# Design review: a minibinder for an Actinomycetes AB hydrolase-1 domain-containing protein

The target is an AB hydrolase-1 domain-containing protein from Actinomycetes.

Target sequence: MTDFESVWSDLQGVTFEQGYLTTAQGVRTRYLRAGEPDRPLLMLLHGSGGHAEAYVRNLAAHAEHFWTWAIDMLGHGYTDKPGHPLEIRHYVEHLMAVLCAIGAQRASISGESLGGWVAARAAV

Starting binder: MKAKKRIIIPLPKYIVEKIEEAGIDFEYDDPDDDDDIAYIYLDPDEISKEELAELIDKIFELGMDEEIVKNFVELD

Co-folded model of the target and the binder:
């Protein structure tokens, strides 16, 4: 027990939440979030085959300056899985719908691999 | 506050070289500290939406099999 550290034991004073929201298009979306709602919004997007848990350690670090969210992207993790092949435009549409459901007027988006591609295309 | 409408794509330098060899022109920085990462900068206001989408797709198609590709984007 004392010979290892867990991600939770390294998260000094930062609490995070897990939850679900449903977009206007009916996509039930799983998220993790941390930080204060009055901070700038930061959205973290995982890579292909990933889940929001990839960012648990990063949530704590970012929460000091950002209202930090990580979602399971469309078709991943605990978020709804459509019955058809997914293209980048589908991930972008889902991301934008999530931001709309949050009520975000502005968002910073950081992503890895597939998530980075989605984040870049969202700026178009 | 000065909001930046920029897409910043950090990539290993050898991937940037592959993209250049494919004949794709873009601006990038090669920071001093020899960490093997270069930064591609795309400005949505300087490129048509169609050209920007195609360029982004080509960059990620060439770089997707590689190490961590992270970027930072601000919307609105």
């Amino acid at each position: 027990m004392t010979d290892f550290e867990s991600v939770w034991s390294d998260l000094q004073g930062v609490t995070f939440e897990q939850g679900y929201l449903t977009t206007a298009q009916g996509v039930r979306t799983r998220y993790l979030r941390a930080g204060e709602p009055d901070r700038p919004l930061l959205m973290l997007l995982h890579g292909s085959g990933g889940h929001a848990e990839a960012y648990v350690r990063n949530l704590a670090a970012h929460a000091e300056h950002f209202w930090t969210w990580a979602i399971d992207m469309l078709g991943h993790g605990y978020t709804d899985k459509p019955g058809h092949p997914l293209e980048i435009r589908h991930y972008v549409e889902h991301l934008m719908a999530v931001l709309c459901a949050i009520g975000a007027q502005r968002a910073s988006i950081s992503g890895e691999s597939l998530g980075g591609w989605v984040a870049a295309r969202a700026a178009v | 506050m000065k909001a930046k409408k920029r897409i910043i794509i950090p990539l290993p330098k050898y991937i940037v070289e592959k993209i250049e060899e494919a004949g794709i022109d873009f601006e990038y920085d090669d920071p001093d500290d020899d960490d093997d990462i270069a930064y591609i900068y795309l400005d949505p206001d300087e490129i048509s939406k169609e050209e920007l989408a195609e360029l982004i797709d080509k960059i990620f198609e060439l770089g997707m099999d590689e190490e961590i590709v992270k970027n930072f984007v601000e919307l609105d």

Nothing was tested at the bench, so all structures and effects on binding are computed predictions.

## Helix 2 and strand 3

Trial 1 made the binder swaps K49A, M64I and V73A. Lys49 had rested on the target's Val124, and Met64 on Ser113, Leu114 and Trp117. Val73 had paired its backbone with the target's Ile109 and packed against Ala119 and Ala123. The calculation disfavored the variant, and the starting binder remained the working design. No reliable pose emerged, perhaps because the alanines removed too much packing surface.

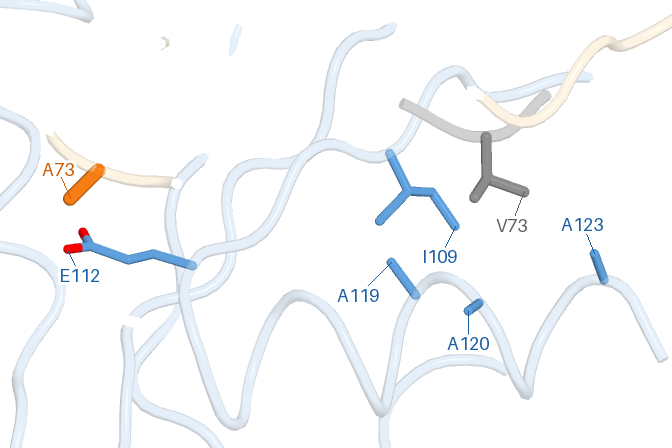
V73A overlaid on the earlier pose near Ile109, Ala119 and Ala123, with the old side chain gray, the new one orange and target residues blue. Dashes in these pictures mark polar contacts in a single prediction; the text follows the consensus of the predictions, so the two can differ.

Trial 2 combined I56V, where isoleucine had lain against the target's Ala120 and Arg121, with V73L at the valine opposite Ile109. This pair was disfavored, and its placement was uncertain. Both swaps kept hydrophobic character, so shape may have mattered: leucine, for example, lacks the beta branching that suits valine to strands.

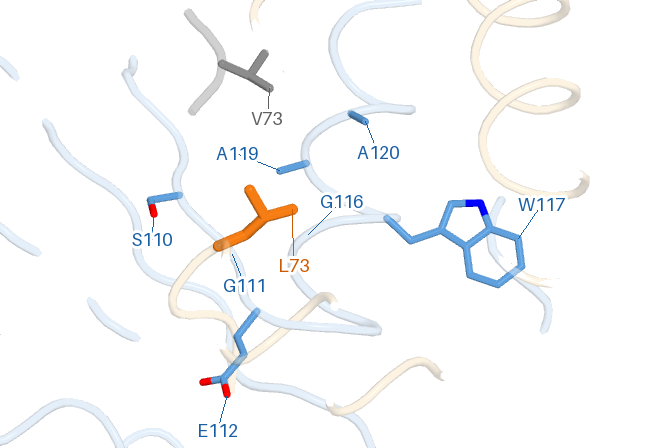
V73L overlaid on the earlier pose near target Gly116, Ala119 and Ala120.

Trial 3 tried I56M at the same helix position, with D76E at the binder's C-terminus, which had only grazed the target's Gln105 and Arg106. The calculation went against it and gave no dependable complex. Flexible methionine may have fitted over Ala120 less snugly than isoleucine.

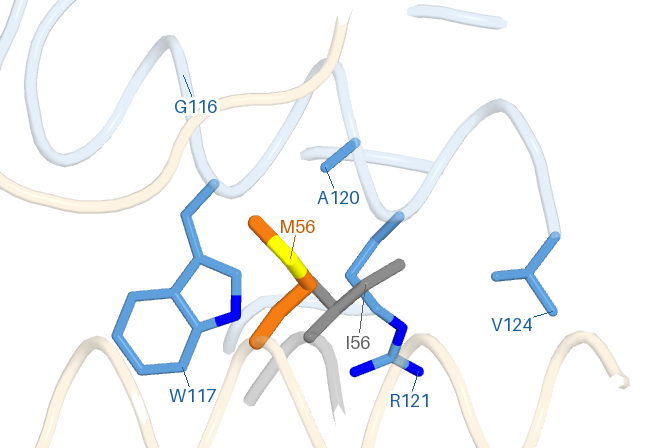
I56M overlaid on the earlier pose near target Ala120 and Arg121.

Trial 4 introduced I56R, F60P and V69K. Beside Ile56, the binder's Phe60 had covered the target's Gly116 and Trp117, while Val69 had made a backbone hydrogen bond to Ser113. The combination was disfavored, with no convincing pose. Proline probably disturbed the helix, and arginine would have brought positive charge near the target's Arg121.

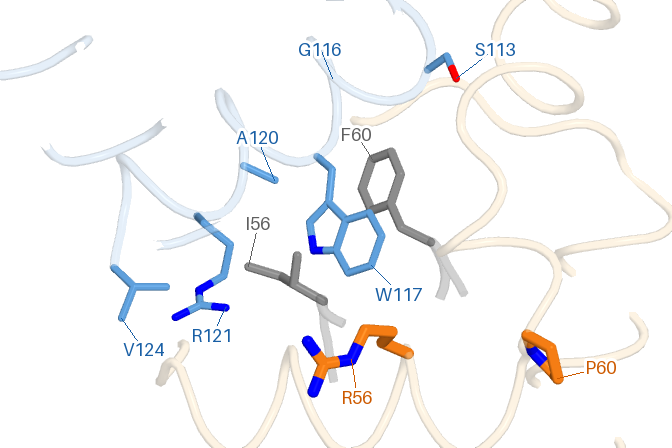
I56R and F60P overlaid on the earlier pose near target Gly116, Trp117, Ala120 and Arg121.

Trial 5 joined D57Y to V73W. Asp57 had formed a salt bridge with the target's Arg121 and had packed against and hydrogen-bonded to Trp117; Val73 had faced Ala119 and Ala123. The calculation disfavored these aromatics and could not settle on a pose. Tyrosine could not supply the salt bridge, and tryptophan was plausibly too bulky.

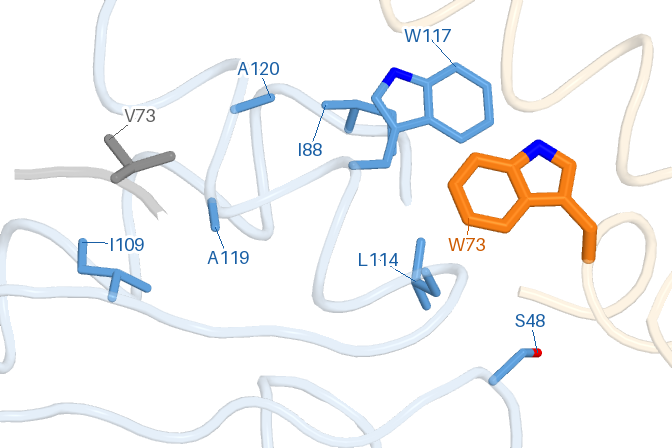
V73W overlaid on the earlier pose near target Ile109, Trp117, Ala119 and Ala120.

Trial 6 made L52F, at a leucine touching the target's Val124, and F60L, at the ring over Gly116 and Trp117. It was disfavored, leaving the binder's position unclear. Glycine leaves room for a broad ring, which leucine may have filled poorly, though L52F could also have been responsible.

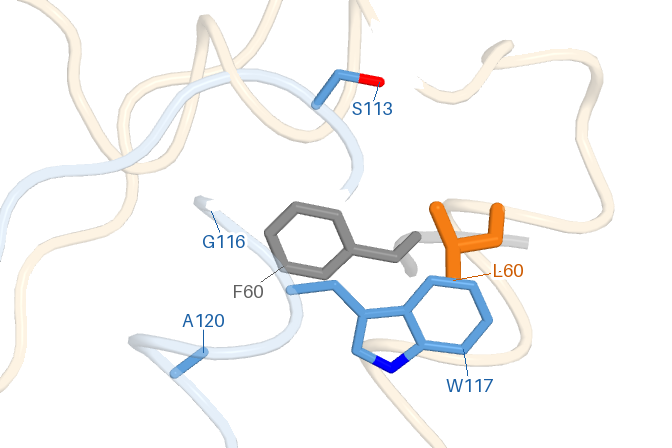
F60L overlaid on the earlier pose near target Gly116 and Trp117.

Trial 7 replaced two of the binder's partners for target Trp117 through D57I and M64Q; the aspartate had also engaged Arg121, and the methionine Ser113 and Leu114. The calculation disfavored the result and yielded no trustworthy pose. Losing the charge pair and making a greasy contact polar were both plausible costs.

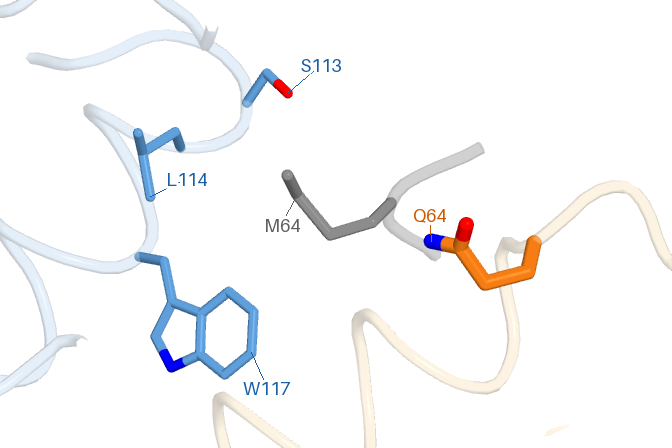
M64Q overlaid on the earlier pose near target Ser113, Leu114 and Trp117.

## The entry to strand 3

Trial 8 made V69L and N71A. Val69 had bonded to the target's Ser113 backbone. Asn71 had paired with Gly111, hydrogen-bonded to Ser110 and the Gly116 backbone, and packed on Gly116. The calculation strongly favored this variant, which became the working design.

Leu69 kept the Ser113 bond, and Ala71 kept the Gly111 pairing and Gly116 packing while giving up the other hydrogen bonds. The binder's Phe72 shifted from target Ser108 to Ser110, and Asp76 settled against Arg106. A methyl group may have suited the tight space beside the glycines better than an amide, but neither swap was tested alone.

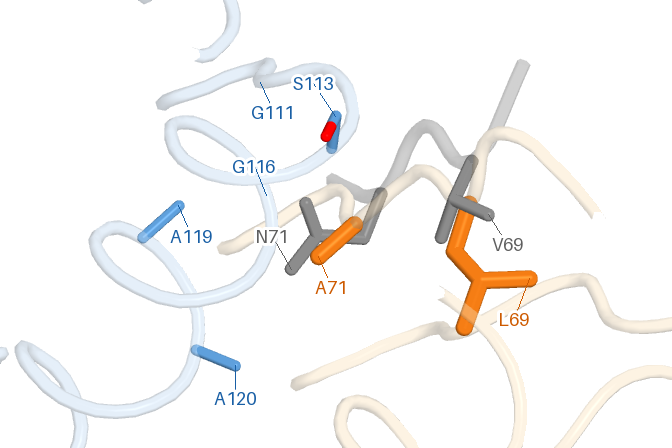
N71A and V69L near target Gly111, Ser113 and Gly116.

## Strand 3 and the chain ends

Trial 9 brought together M1L, K70H and L75F. Met1 had touched the target's Ala104 and Gln105, and Lys70 had lain on Glu112. Leu75 had paired with Ala107 and packed among Met96, Ile109, Ala122 and Ala123. The set was disfavored.

Leu1 found no stable contact, Phe75 retained leucine's partners except Met96, and His70 stayed on Glu112. The binder's Glu74 lost Ser108, and Asp76 lost its packing on Arg106. Mostly neutral histidine may have complemented the target's glutamate less well than lysine.

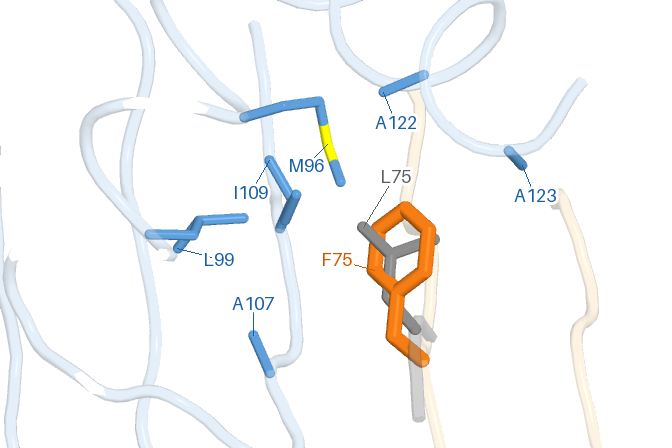
L75F near target Met96, Ile109, Ala122 and Ala123.

Trial 10 tested L52A and E74T. Leu52 had touched the target's Val124, and Glu74 had packed against and hydrogen-bonded to Ser108. The calculation was essentially indifferent, so the working design stood. Ala52 still reached Val124, Thr74 only brushed Ala107 and Ser108, and the binder's Val73 picked up packing on Ala123. Neither original side chain appeared essential.

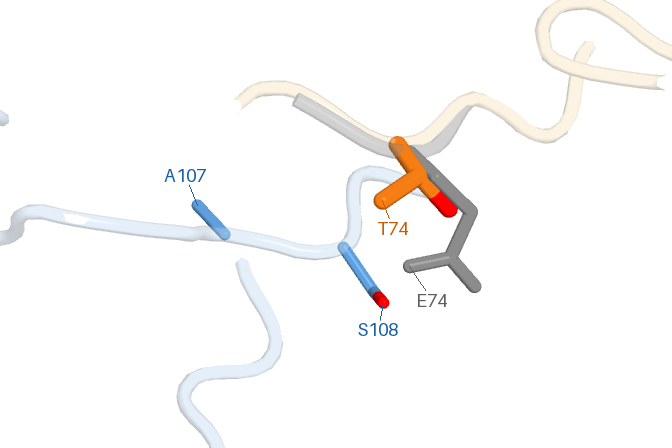
E74T near target Ala107 and Ser108.

Trial 11 returned to M1L and L75F, now with K2G. Met1 had lain by the target's Ala104 and Gln105, Leu75 had occupied the patch around Ile109, and Lys2 had lacked a lasting contact. This set was favored by the calculation and carried forward.

Gly2 made a backbone hydrogen bond to the target's Gln105, Leu1 packed on Met96 and Ala104, and Phe75 retained all of leucine's contacts. Glycine's flexibility probably let the N-terminus lie against the target. The Ser108 and Arg106 losses of trial 9 recurred, so they did not explain the opposite outcomes. The difference lay in adding Gly2, keeping Lys70, or both.

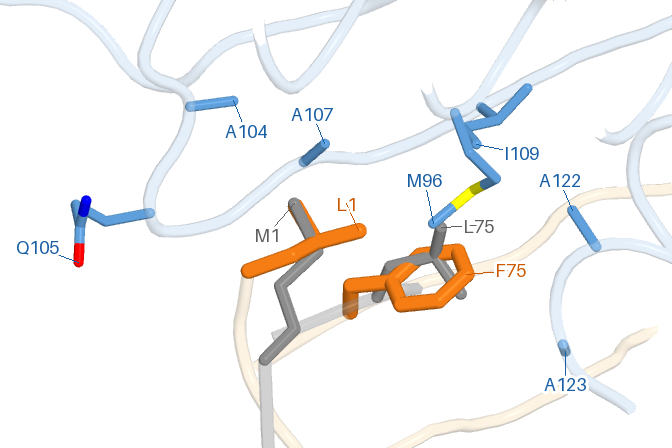
L75F and M1L near target Met96, Ala104, Ile109, Ala122 and Ala123.

Trial 12 made A71D and F75K. Ala71 had sat against the target's Gly111 and Gly116, and Phe75 against Met96, Ile109, Ala122 and Ala123. The calculation strongly disfavored the pair and produced no credible pose. Both swaps likely pushed a charge into surroundings that could not compensate it.

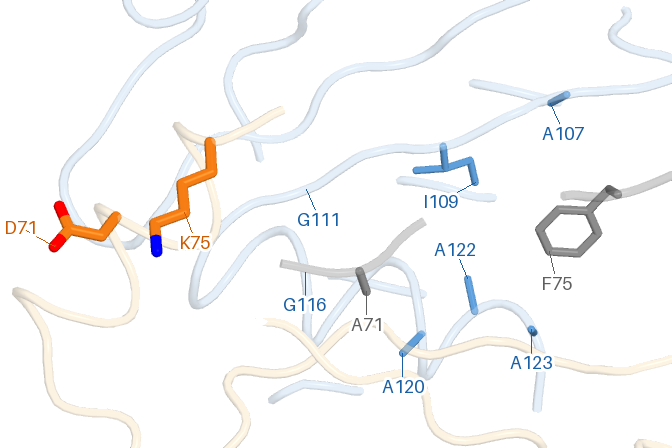
F75K and A71D overlaid on the earlier pose near target Ile109, Gly111, Gly116 and Ala122.

Trial 13 paired F26L, at a loop residue with no persistent target contact, with D76N, at an aspartate then salt-bridged to the target's Arg106. The variant was favored and became the working design. Leu26 stayed clear of the target, and Asn76 only skimmed Arg106. The contacts did not explain the gain, but the salt bridge appeared dispensable.

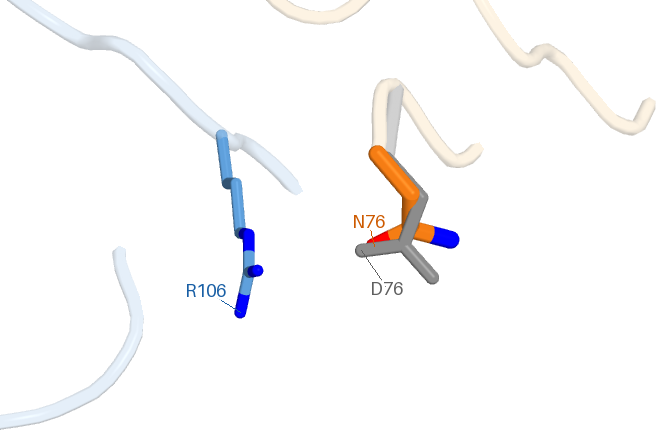
D76N beside target Arg106.

Trial 14 made L1I and A71M. Leu1 had packed on the target's Met96, Ala104 and Arg106, while Ala71 had paired with Gly111 and touched Gly116. The calculation came down heavily against it, and no reliable pose remained. Together with trials 8 and 12, this suggested little room at binder position 71, although isoleucine may have contributed.

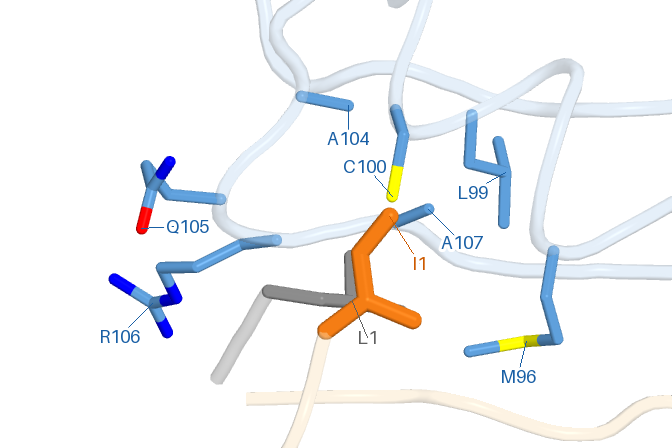
L1I near target Met96, Ala104 and Arg106.

## The contacts with Val124, Ala120 and Glu112

Trial 15 tested K49Q and I56L, where lysine had touched the target's Val124 and isoleucine Ala120 and Arg121. It was disfavored. Gln49 kept its packing and added a hydrogen bond to the Val124 backbone, and Leu56 kept isoleucine's partners. However, the binder's Ile68 lost Glu112 and Phe75 lost Met96, suggesting a small shift that outweighed the new bond.

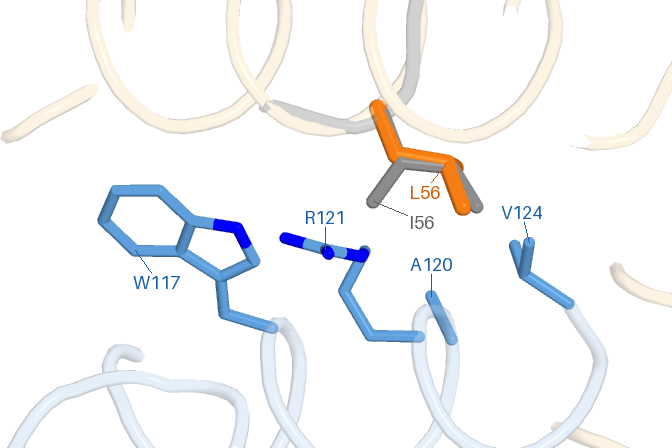
I56L near target Ala120 and Arg121.

Trial 16 combined K49D and K70H, replacing the lysines on the target's Val124 and Glu112. The calculation disfavored it. Asp49 hardly reached Val124, while His70 still touched Glu112. Shorter reach at position 49 or less positive charge at position 70 could have accounted for the loss.

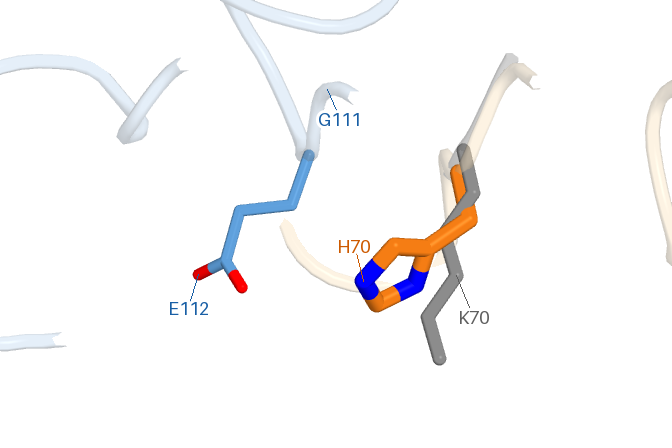
K70H near target Gly111 and Glu112.

## The whole interface

The best design came from trial 13 and carried M1L, K2G, F26L, V69L, N71A, L75F and D76N. The calculation strongly favored it over the start and modelled its interface with confidence.

Final binder: LGAKKRIIIPLPKYIVEKIEEAGIDLEYDDPDDDDDIAYIYLDPDEISKEELAELIDKIFELGMDEEILKAFVEFN

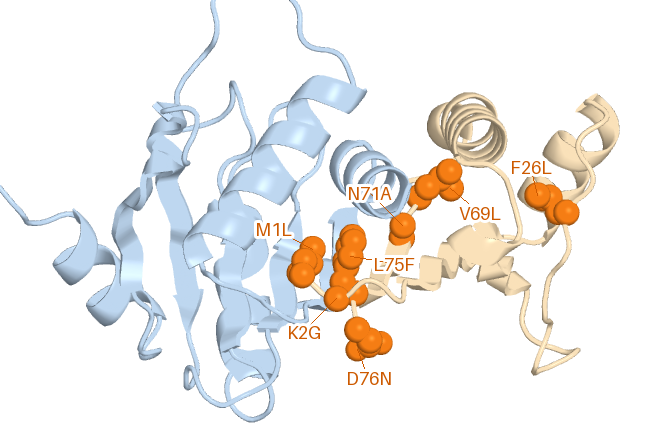
The final complex, with the target pale blue, the binder pale orange and side chains that differ from the start as orange spheres.

The predictions favored a binder that paired its backbone with the target's Ala107, Ile109, Gly111 and Ser113 through positions 75, 73, 71 and 69. The preferred side chains were large and hydrophobic at 75, valine at 73, alanine at 71 and leucine at 69, with lysine at 70 beside the target's Glu112. Binder Leu1 and Gly2 extended the interface over the target's Met96, Ala104 and Gln105.

On helix 2, the predictions favored retaining Ile56 on the target's Ala120, Phe60 over Gly116, Met64 against Trp117, Asp57 between Trp117 and Arg121, and long Lys49 on Val124. Binder positions 52, 74 and 76 appeared more forgiving. They argued against bulk or charge at 71, charge at 75, resizing Val73, histidine at 70 and proline in the helix. Since swaps were always combined, each preference remained an inference.